# Designing a minibinder against a Spirosoma META domain

The target is a META domain-containing protein from Spirosoma: MNRLTVMRQFLLSTVVGLALMGCTQNQVDPADQAPSATIQAMRASFGSLEGNWLLSNYKHSPLPASQQNRATLVLTKQADDALQLGGRSFINHYGGSFSLDETKGLLVSTDPLISTKMGGSTEDMQAETTYYNLLTKVTYFELPSDGQLELYTGPKEDRDTEVLYFTKK

The starting minibinder is: MLKGKKLMIVIEYEDDPDEFKLFFIEREELPEYREKLLEAFKEAGGPAFIVGLDDGDDEVRADNFEEFKEKLKEI

Predicted structure:
Amino acid sequence: MNRLTVMRQFLLSTVVGLALMGCTQNQVDPADQAPSATIQAMRASFGSLEGNWLLSNYKHSPLPASQQNRATLVLTKQADDALQLGGRSFINHYGGSFSLDETKGLLVSTDPLISTKMGGSTEDMQAETTYYNLLTKVTYFELPSDGQLELYTGPKEDRDTEVLYFTKK
Amino acid sequence: MLKGKKLMIVIEYEDDPDEFKLFFIEREELPEYREKLLEAFKEAGGPAFIVGLDDGDDEVRADNFEEFKEKLKEI
């Protein structure tokens, strides 16, 4: 009794959810606009921003070695769409908040950031000013791997967009 | 006298310049956090900063425990 010759296996293809979330046009009401896929991805990972982060570098304006891993960014959950932010920059302690807006993305909602008023070297004061200016322009984030954070100051597809690189402390 | 409704409180470690404790506290909740803040200062050593997040000029510094204790009463 030999039943060895017919090997017929159907590999069941996994049904990929093909619901295209097309923008439904028309509607009488701007409140019916769906968030972009970019904003929805950020919303899904917003809670993973919590923690203590060290500024390692910028994409376009490299930090000298003496300034790498000095500024800290501390993010603490405030609400489902808001984080308290704080830390120590190059000289001063600072505070504010991030909010996640349905159409505008990630926003620093405290403008300007609140900072202690200690003085430092010209180099450190310049680094601190640059950090605050860039941080307040952030609109988008990515978590490319465990312990790595990227904050974007404009559209990702714009090659001139500055990016703040952080590593988890 | 601080006017801010939202406070950032930072307590530096006397023996570790790279470390600090950070608290975000609503002014109206401050009485319930007083003992925790005092214990945090004892552990870290200070100095401490109390900053109004809703007013950039709203900052108080305390260089030691007794000064911190008094500043917490005044706000």

The site comprises target strands bearing Arg88, His93 and several glycines, plus the loop from Ile114 to Met118. The binder covers it with a β-sheet and a loop. Residues numbered above 75 are the target's, and lower numbers are the binder's unless stated otherwise.

Nothing here has been made or tested; all structures and binding effects are computed. Each design is compared with the parent, the best sequence so far, which stays in place until a design improves on it.

## The rim of the interface

For the Glu19Lys + Phe24Met + Asp57Lys design, binding probably deteriorates. Lys19 cannot keep the glutamate's salt bridge to Lys169, and Lys57 finds no steady partner. Met24 reaches Gly95 and Ile114 as well as Gln84, but the binder shifts and Leu22 leaves target Val74.

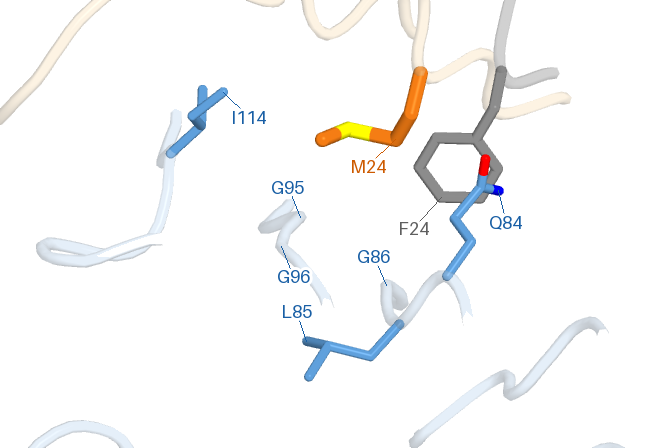
Phe24Met beside target Gln84, Gly95 and Ile114, with the old side chain gray, the new one orange and target residues blue. These views use one predicted model apiece and draw its polar contacts as dashes; the discussion ignores those that don't recur across predictions.

When Asp18Ile + Phe49Arg + Glu59Asp is introduced, predicted binding is greatly weakened. Arg49 lacks the phenyl ring's contact with His93, and the shorter Asp59 loses the hydrogen bond to the Lys117 backbone. The binder moves, also breaking Glu12's salt bridge to Arg88 and hydrogen bond to His93.

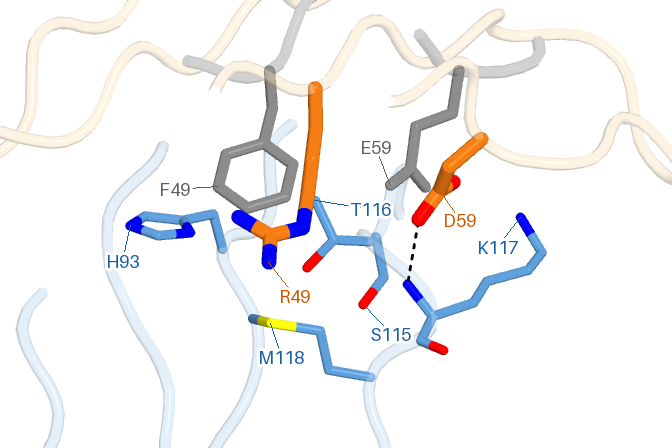
Phe49Arg + Glu59Asp with target His93, Thr116, Lys117 and Met118.

Glu12Val + Phe24Glu + Arg61Lys impairs modelled binding. Valine can form neither of Glu12's polar bonds, and Phe49 slips off His93 and Met118. New hydrogen bonds from Glu24 to Gln84 and the Gly96 backbone apparently do not compensate.

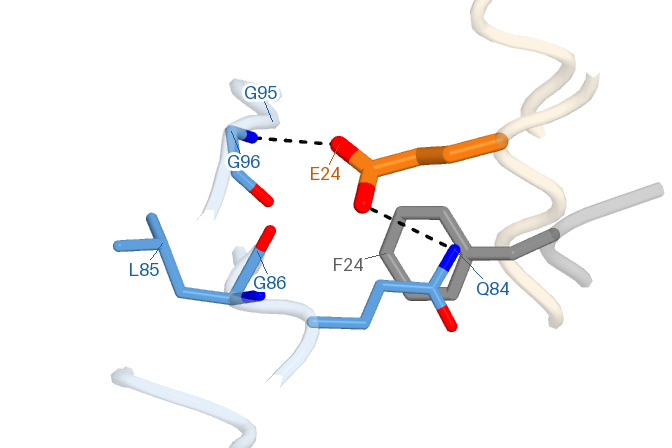
Phe24Glu with target Gln84, Gly95 and Gly96.

With Glu19Ser + Asp57Glu + Arg61Glu, binding probably declines. Ser19 gives up the Lys169 salt bridge, the clearest loss, while the other substitutions remove only fleeting contacts with Lys117 and Met118.

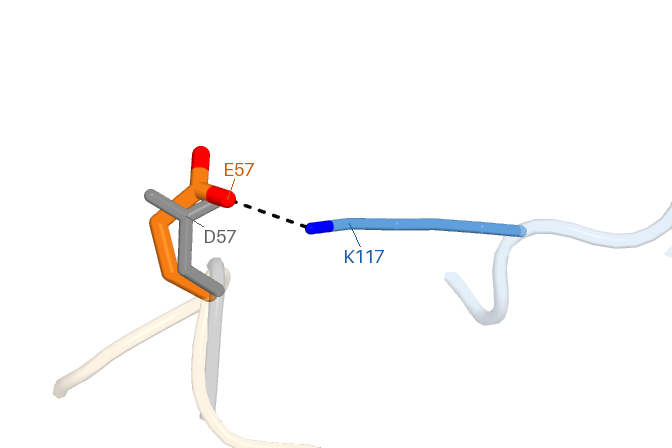
Asp57Glu and target Lys117.

When Phe24Lys + Leu53Phe + Asp57Met enters the parent, predicted binding weakens. Lys24 trades packing against Gln84 for a hydrogen bond to the Gly96 backbone, and Phe53 keeps Ile114 but loses Gly95. Phe20 and Leu22 also shed contacts, suggesting a looser fit along their strand.

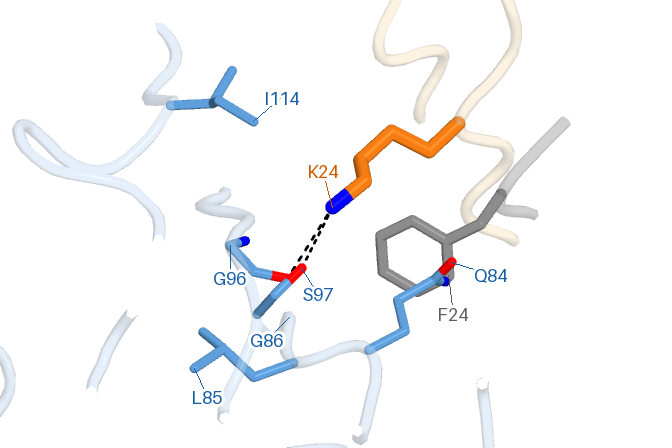
Phe24Lys with target Gln84, Gly96 and Ile114.

## Around target Arg88 and His93

Glu12Asp + Leu22Phe + Arg61Lys sharply impairs modelled binding. Aspartate, one methylene shorter than glutamate, still bonds to His93 but no longer pairs with Arg88. Phe22 exchanges target Val74 for Gln84, the binder shifts, and Phe20 also loses Arg88.

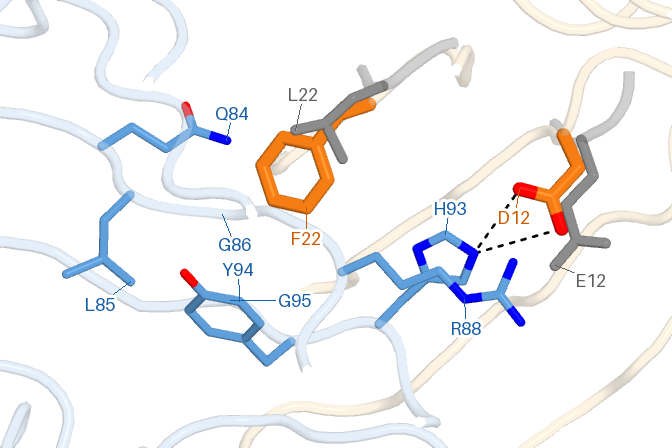
Leu22Phe + Glu12Asp with target Gln84, Gly86, Arg88 and His93.

For Glu12Asp + Leu53Gln + Asp55Glu, binding probably worsens. Asp12 again misses Arg88, which suggests that the right charge needs sufficient reach. Gln53 retains Ile114 but not Gly95, and Phe49 leaves Met118.

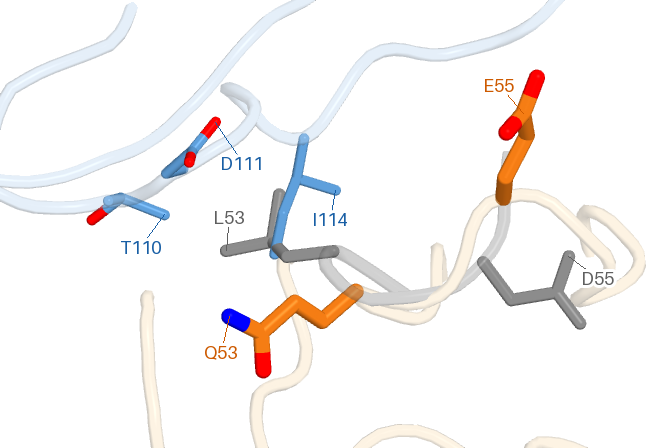
Leu53Gln + Asp55Glu with target Thr110, Asp111 and Ile114, the old binder overlaid on the new pose.

When Glu12Asp + Leu22Tyr + Glu59Tyr is introduced, predicted binding falls. Tyr22 leaves Gly86 and hydrogen-bonds to target Asn52, while Tyr59 preserves the bond to the Lys117 backbone. The Arg88 salt bridge is once more absent, and Leu53 loses Ile114.

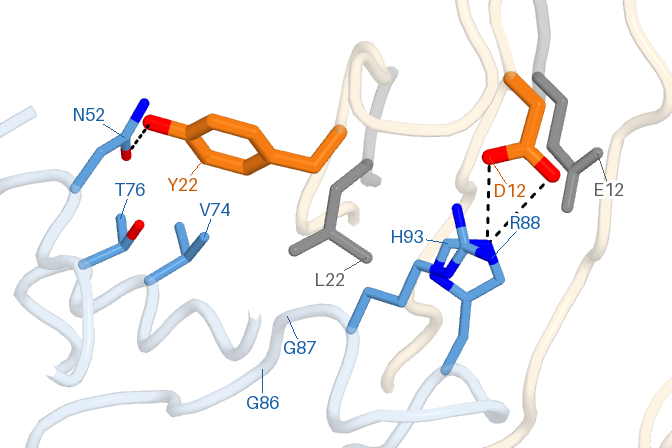
Leu22Tyr + Glu12Asp with target Asn52, Val74, Arg88 and His93.

Met8Glu + Glu12Gln + Arg61Gly severely impairs predicted binding, and the binder has no reliable placement. In the parent, Met8 lies against His93, Tyr94 and Gly95. Burying a carboxylate there while neutralizing Arg88's partner is plausibly costly, although the separate effects cannot be resolved.

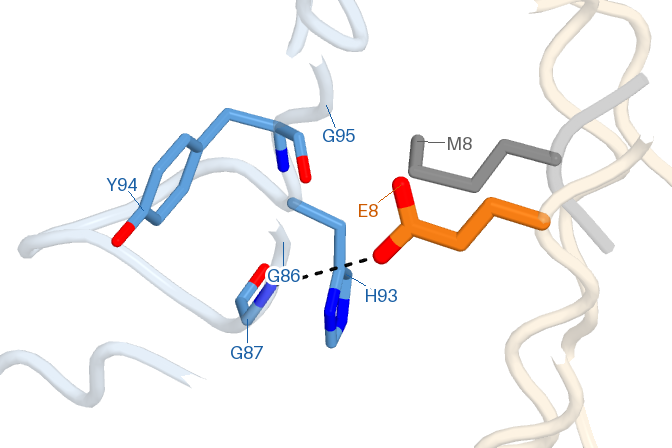
Met8Glu with target His93, Tyr94 and Gly95.

## The glycine-rich strands and their neighbors

For Phe24Tyr + Val51Ala + Gly52Asn, binding probably deteriorates. Tyr24 keeps Gln84 and adds hydrogen bonding to the backbone of Leu85 and Gly86, while positions 51 and 52 only graze the target before and after. These contacts do not explain the decline.

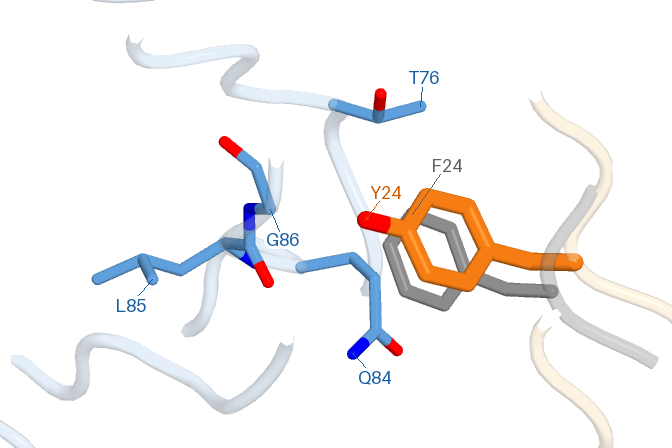
Phe24Tyr with target Gln84, Leu85 and Gly86.

When Phe49Asn + Leu53Met + Glu59Gly is introduced, modelled binding is weakened. The small, polar Asn49 keeps Thr116 but loses His93 and Met118, and Gly59 no longer holds the target loop. Met53 keeps only Ile114, and the displaced binder loses Glu12's hydrogen bond to His93.

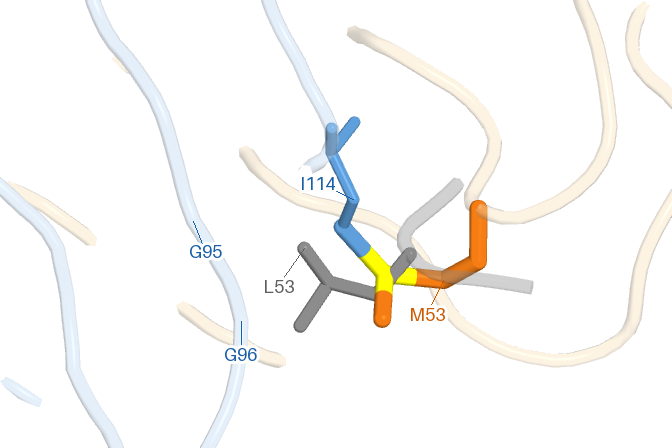
Leu53Met with target Gly95 and Ile114.

Glu19Asp + Leu22Phe + Arg61Lys leaves predicted binding essentially unchanged. The Lys169 salt bridge disappears, but Asp18 pairs with Arg88 and Phe22 lies across Gln84, Gly86 and Gly95. The same substitutions at 22 and 61 fare far worse alongside Glu12Asp, implying that shortening Glu12 costs more than shortening Glu19.

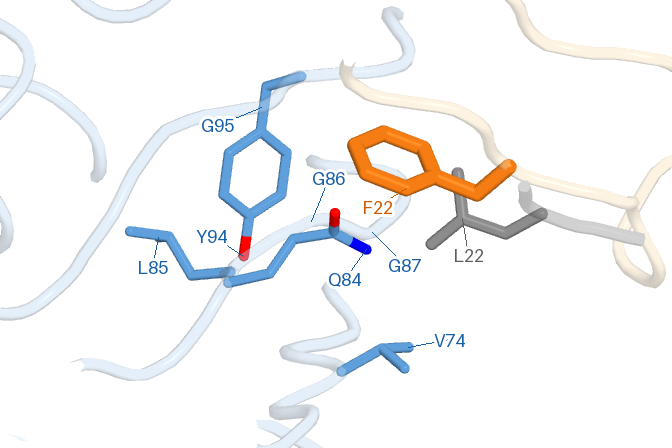
Leu22Phe with target Gln84, Gly86 and Gly95.

With Phe20His + Leu22Ile + Asp57Ala, binding probably deteriorates greatly. Phe20 covers Gly87, Arg88 and His93 in the parent, whereas His20 turns to hydrogen-bond with target Thr72. Ile22 loses Gly86, and Phe49 and Leu53 lose loop contacts. Glycines leave a flat surface that a phenyl ring suits, so uncovering it likely contributes.

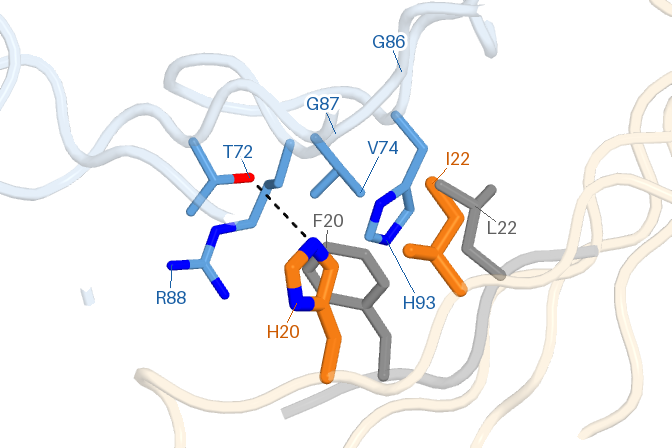
Phe20His + Leu22Ile with target Thr72, Val74, Gly87, Arg88 and His93.

When Leu22Gln + Ile25Val + Leu53Met is introduced, predicted binding improves, and this design becomes the parent. Gln22 gives up target Val74 but stays on Gly86 and hydrogen-bonds to the backbone of Gly87 and Tyr94, which leucine's side chain cannot do. Phe24 gains Gly95, Met53 rests on Ile114, and Val25 has no steady contact. The amide's bonds are a plausible cause, though its effect is not isolated.

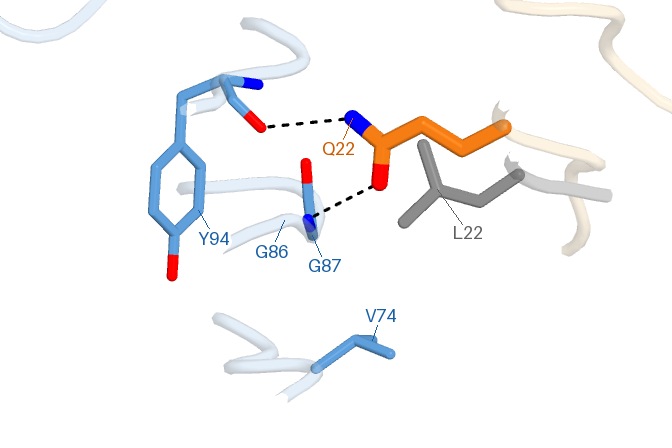
Leu22Gln with target Gly86, Gly87 and Tyr94.

## The sheet and its flanking loops

Glu12Gln + Gln22Phe + Phe49His strongly impairs modelled binding relative to this new parent. Neutral Gln12 loses Arg88 and only brushes His93. Phe22 covers Gly86, Tyr94 and Gly95 but sacrifices the backbone hydrogen bonds. His49 keeps Thr116 and Met118, so the lost polar bonds seem the likelier explanation.

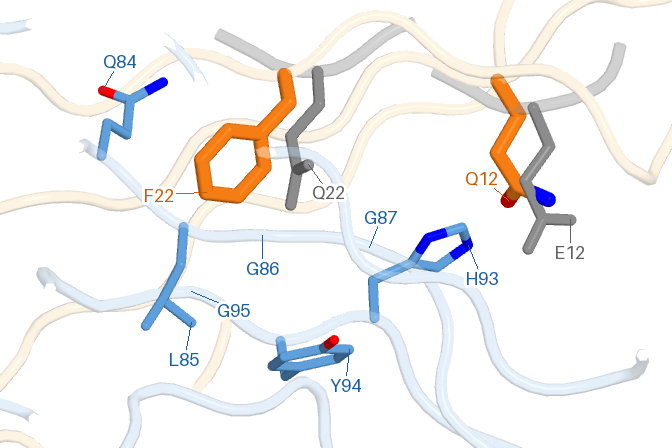
Gln22Phe + Glu12Gln with target Gly86, Gly87, His93 and Tyr94.

For Pro17Glu + Glu59Gln + Arg61Ile, binding probably improves, and all three substitutions pass into the parent. Gln59 retains the hydrogen bond to the Lys117 backbone and packs against that residue instead of Thr116. Glu17 loses proline's backbone bond to Arg88, Gln22 eases off Gly86, and position 61 stays clear of the target. The contacts offer no clear reason for the gain.

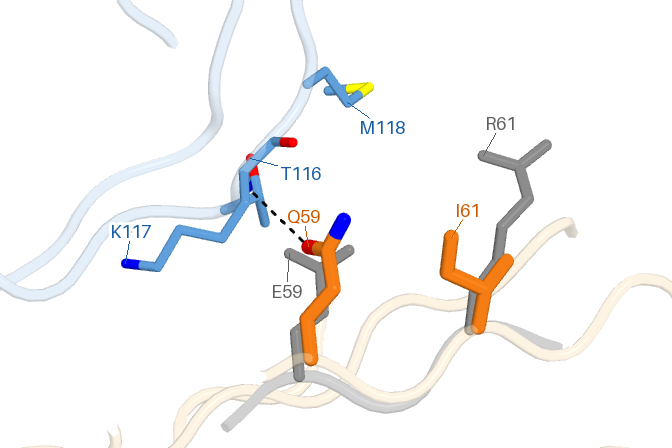
Glu59Gln + Arg61Ile with target Thr116, Lys117 and Met118.

When Phe24Gln + Gly52Val + Gly56Tyr is introduced, predicted binding weakens. Gln24 keeps the ring's partners and adds a bond to the Leu85 backbone. However, Tyr56 loses glycine's backbone hydrogen bond to Lys117, perhaps because the loop needs glycine's flexibility, and Gln22 loses its bond to Gly87.

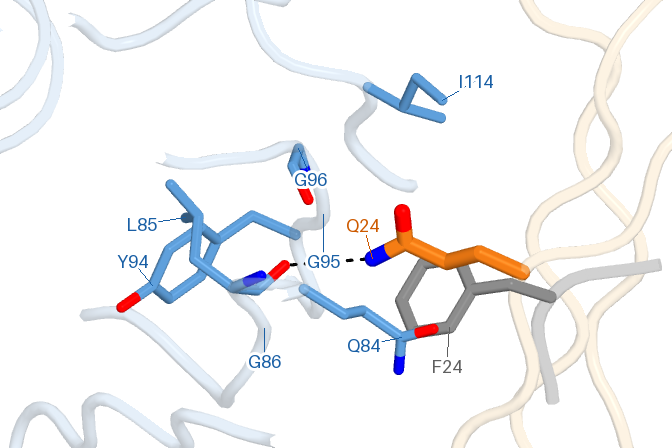
Phe24Gln with target Gln84, Leu85 and Gly95.

Glu12Arg + Phe20Ser + Asp58Leu impairs modelled binding. Arg12 puts a positive charge beside Arg88, replacing attraction with likely repulsion. Ser20 hydrogen-bonds to His93 but is too small to cover the patch beneath the former ring, and position 58 still only skims Lys117.

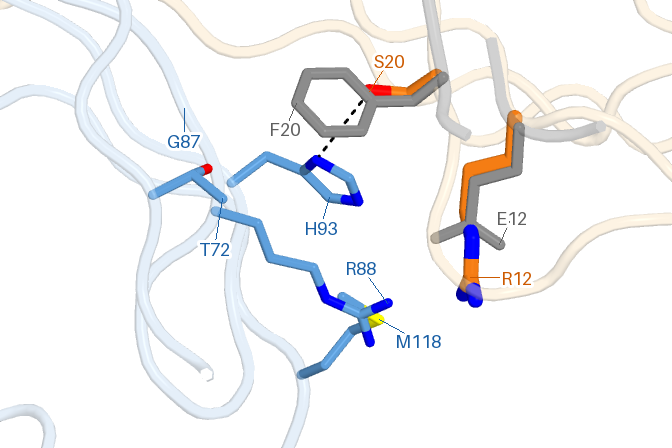
Glu12Arg + Phe20Ser with target Gly87, Arg88 and His93.

## What the target wants

The best design carries Pro17Glu + Leu22Gln + Ile25Val + Leu53Met + Glu59Gln + Arg61Ile. It is predicted to bind far better than the starting sequence, with a confidently modelled interface.

Its sequence is: MLKGKKLMIVIEYEDDEDEFKQFFVEREELPEYREKLLEAFKEAGGPAFIVGMDDGDDQVIADNFEEFKEKLKEI

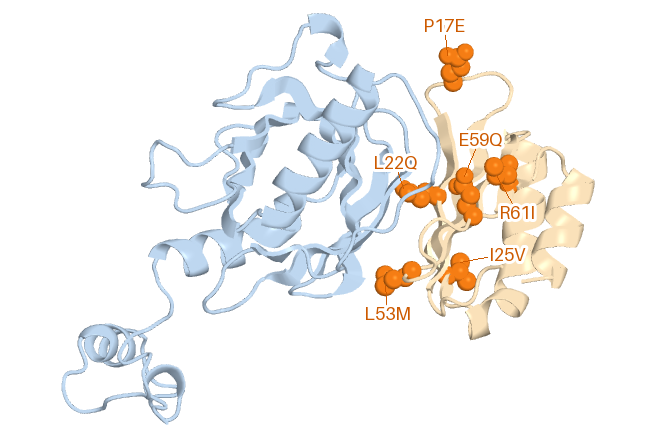
The final complex, with the target pale blue, the binder pale orange and side chains that differ from the start as orange spheres.

Because substitutions come in groups, the preferences at individual positions are inferences. The predictions favor glutamate at 12, with the charge and length to engage both Arg88 and His93. They favor hydrophobic side chains around it, with Met8 and Val10 against His93 and Phe20 across Gly87, Arg88 and His93. Over the glycine-rich strands, they favor glutamine at 22 to bond with the target backbone, beside Phe24 on Gln84 and Gly95.

Along the target loop, the favored arrangement places Phe49 on Thr116 and Met118, Val51 on Ile114 through Thr116, and Met53 on Thr110. Gly56 and Gln59 supply hydrogen bonds to Lys117.

The models argue against shortening, neutralizing or reversing the charge of Glu12, placing a charge at 8, adding bulk at 56, or replacing the phenylalanines at 20, 24 and 49 with polar residues. An extra hydrogen bond is no guarantee of better predicted binding, and the designs that fare best add polar bonds while keeping these rings and the Arg88 salt bridge in place.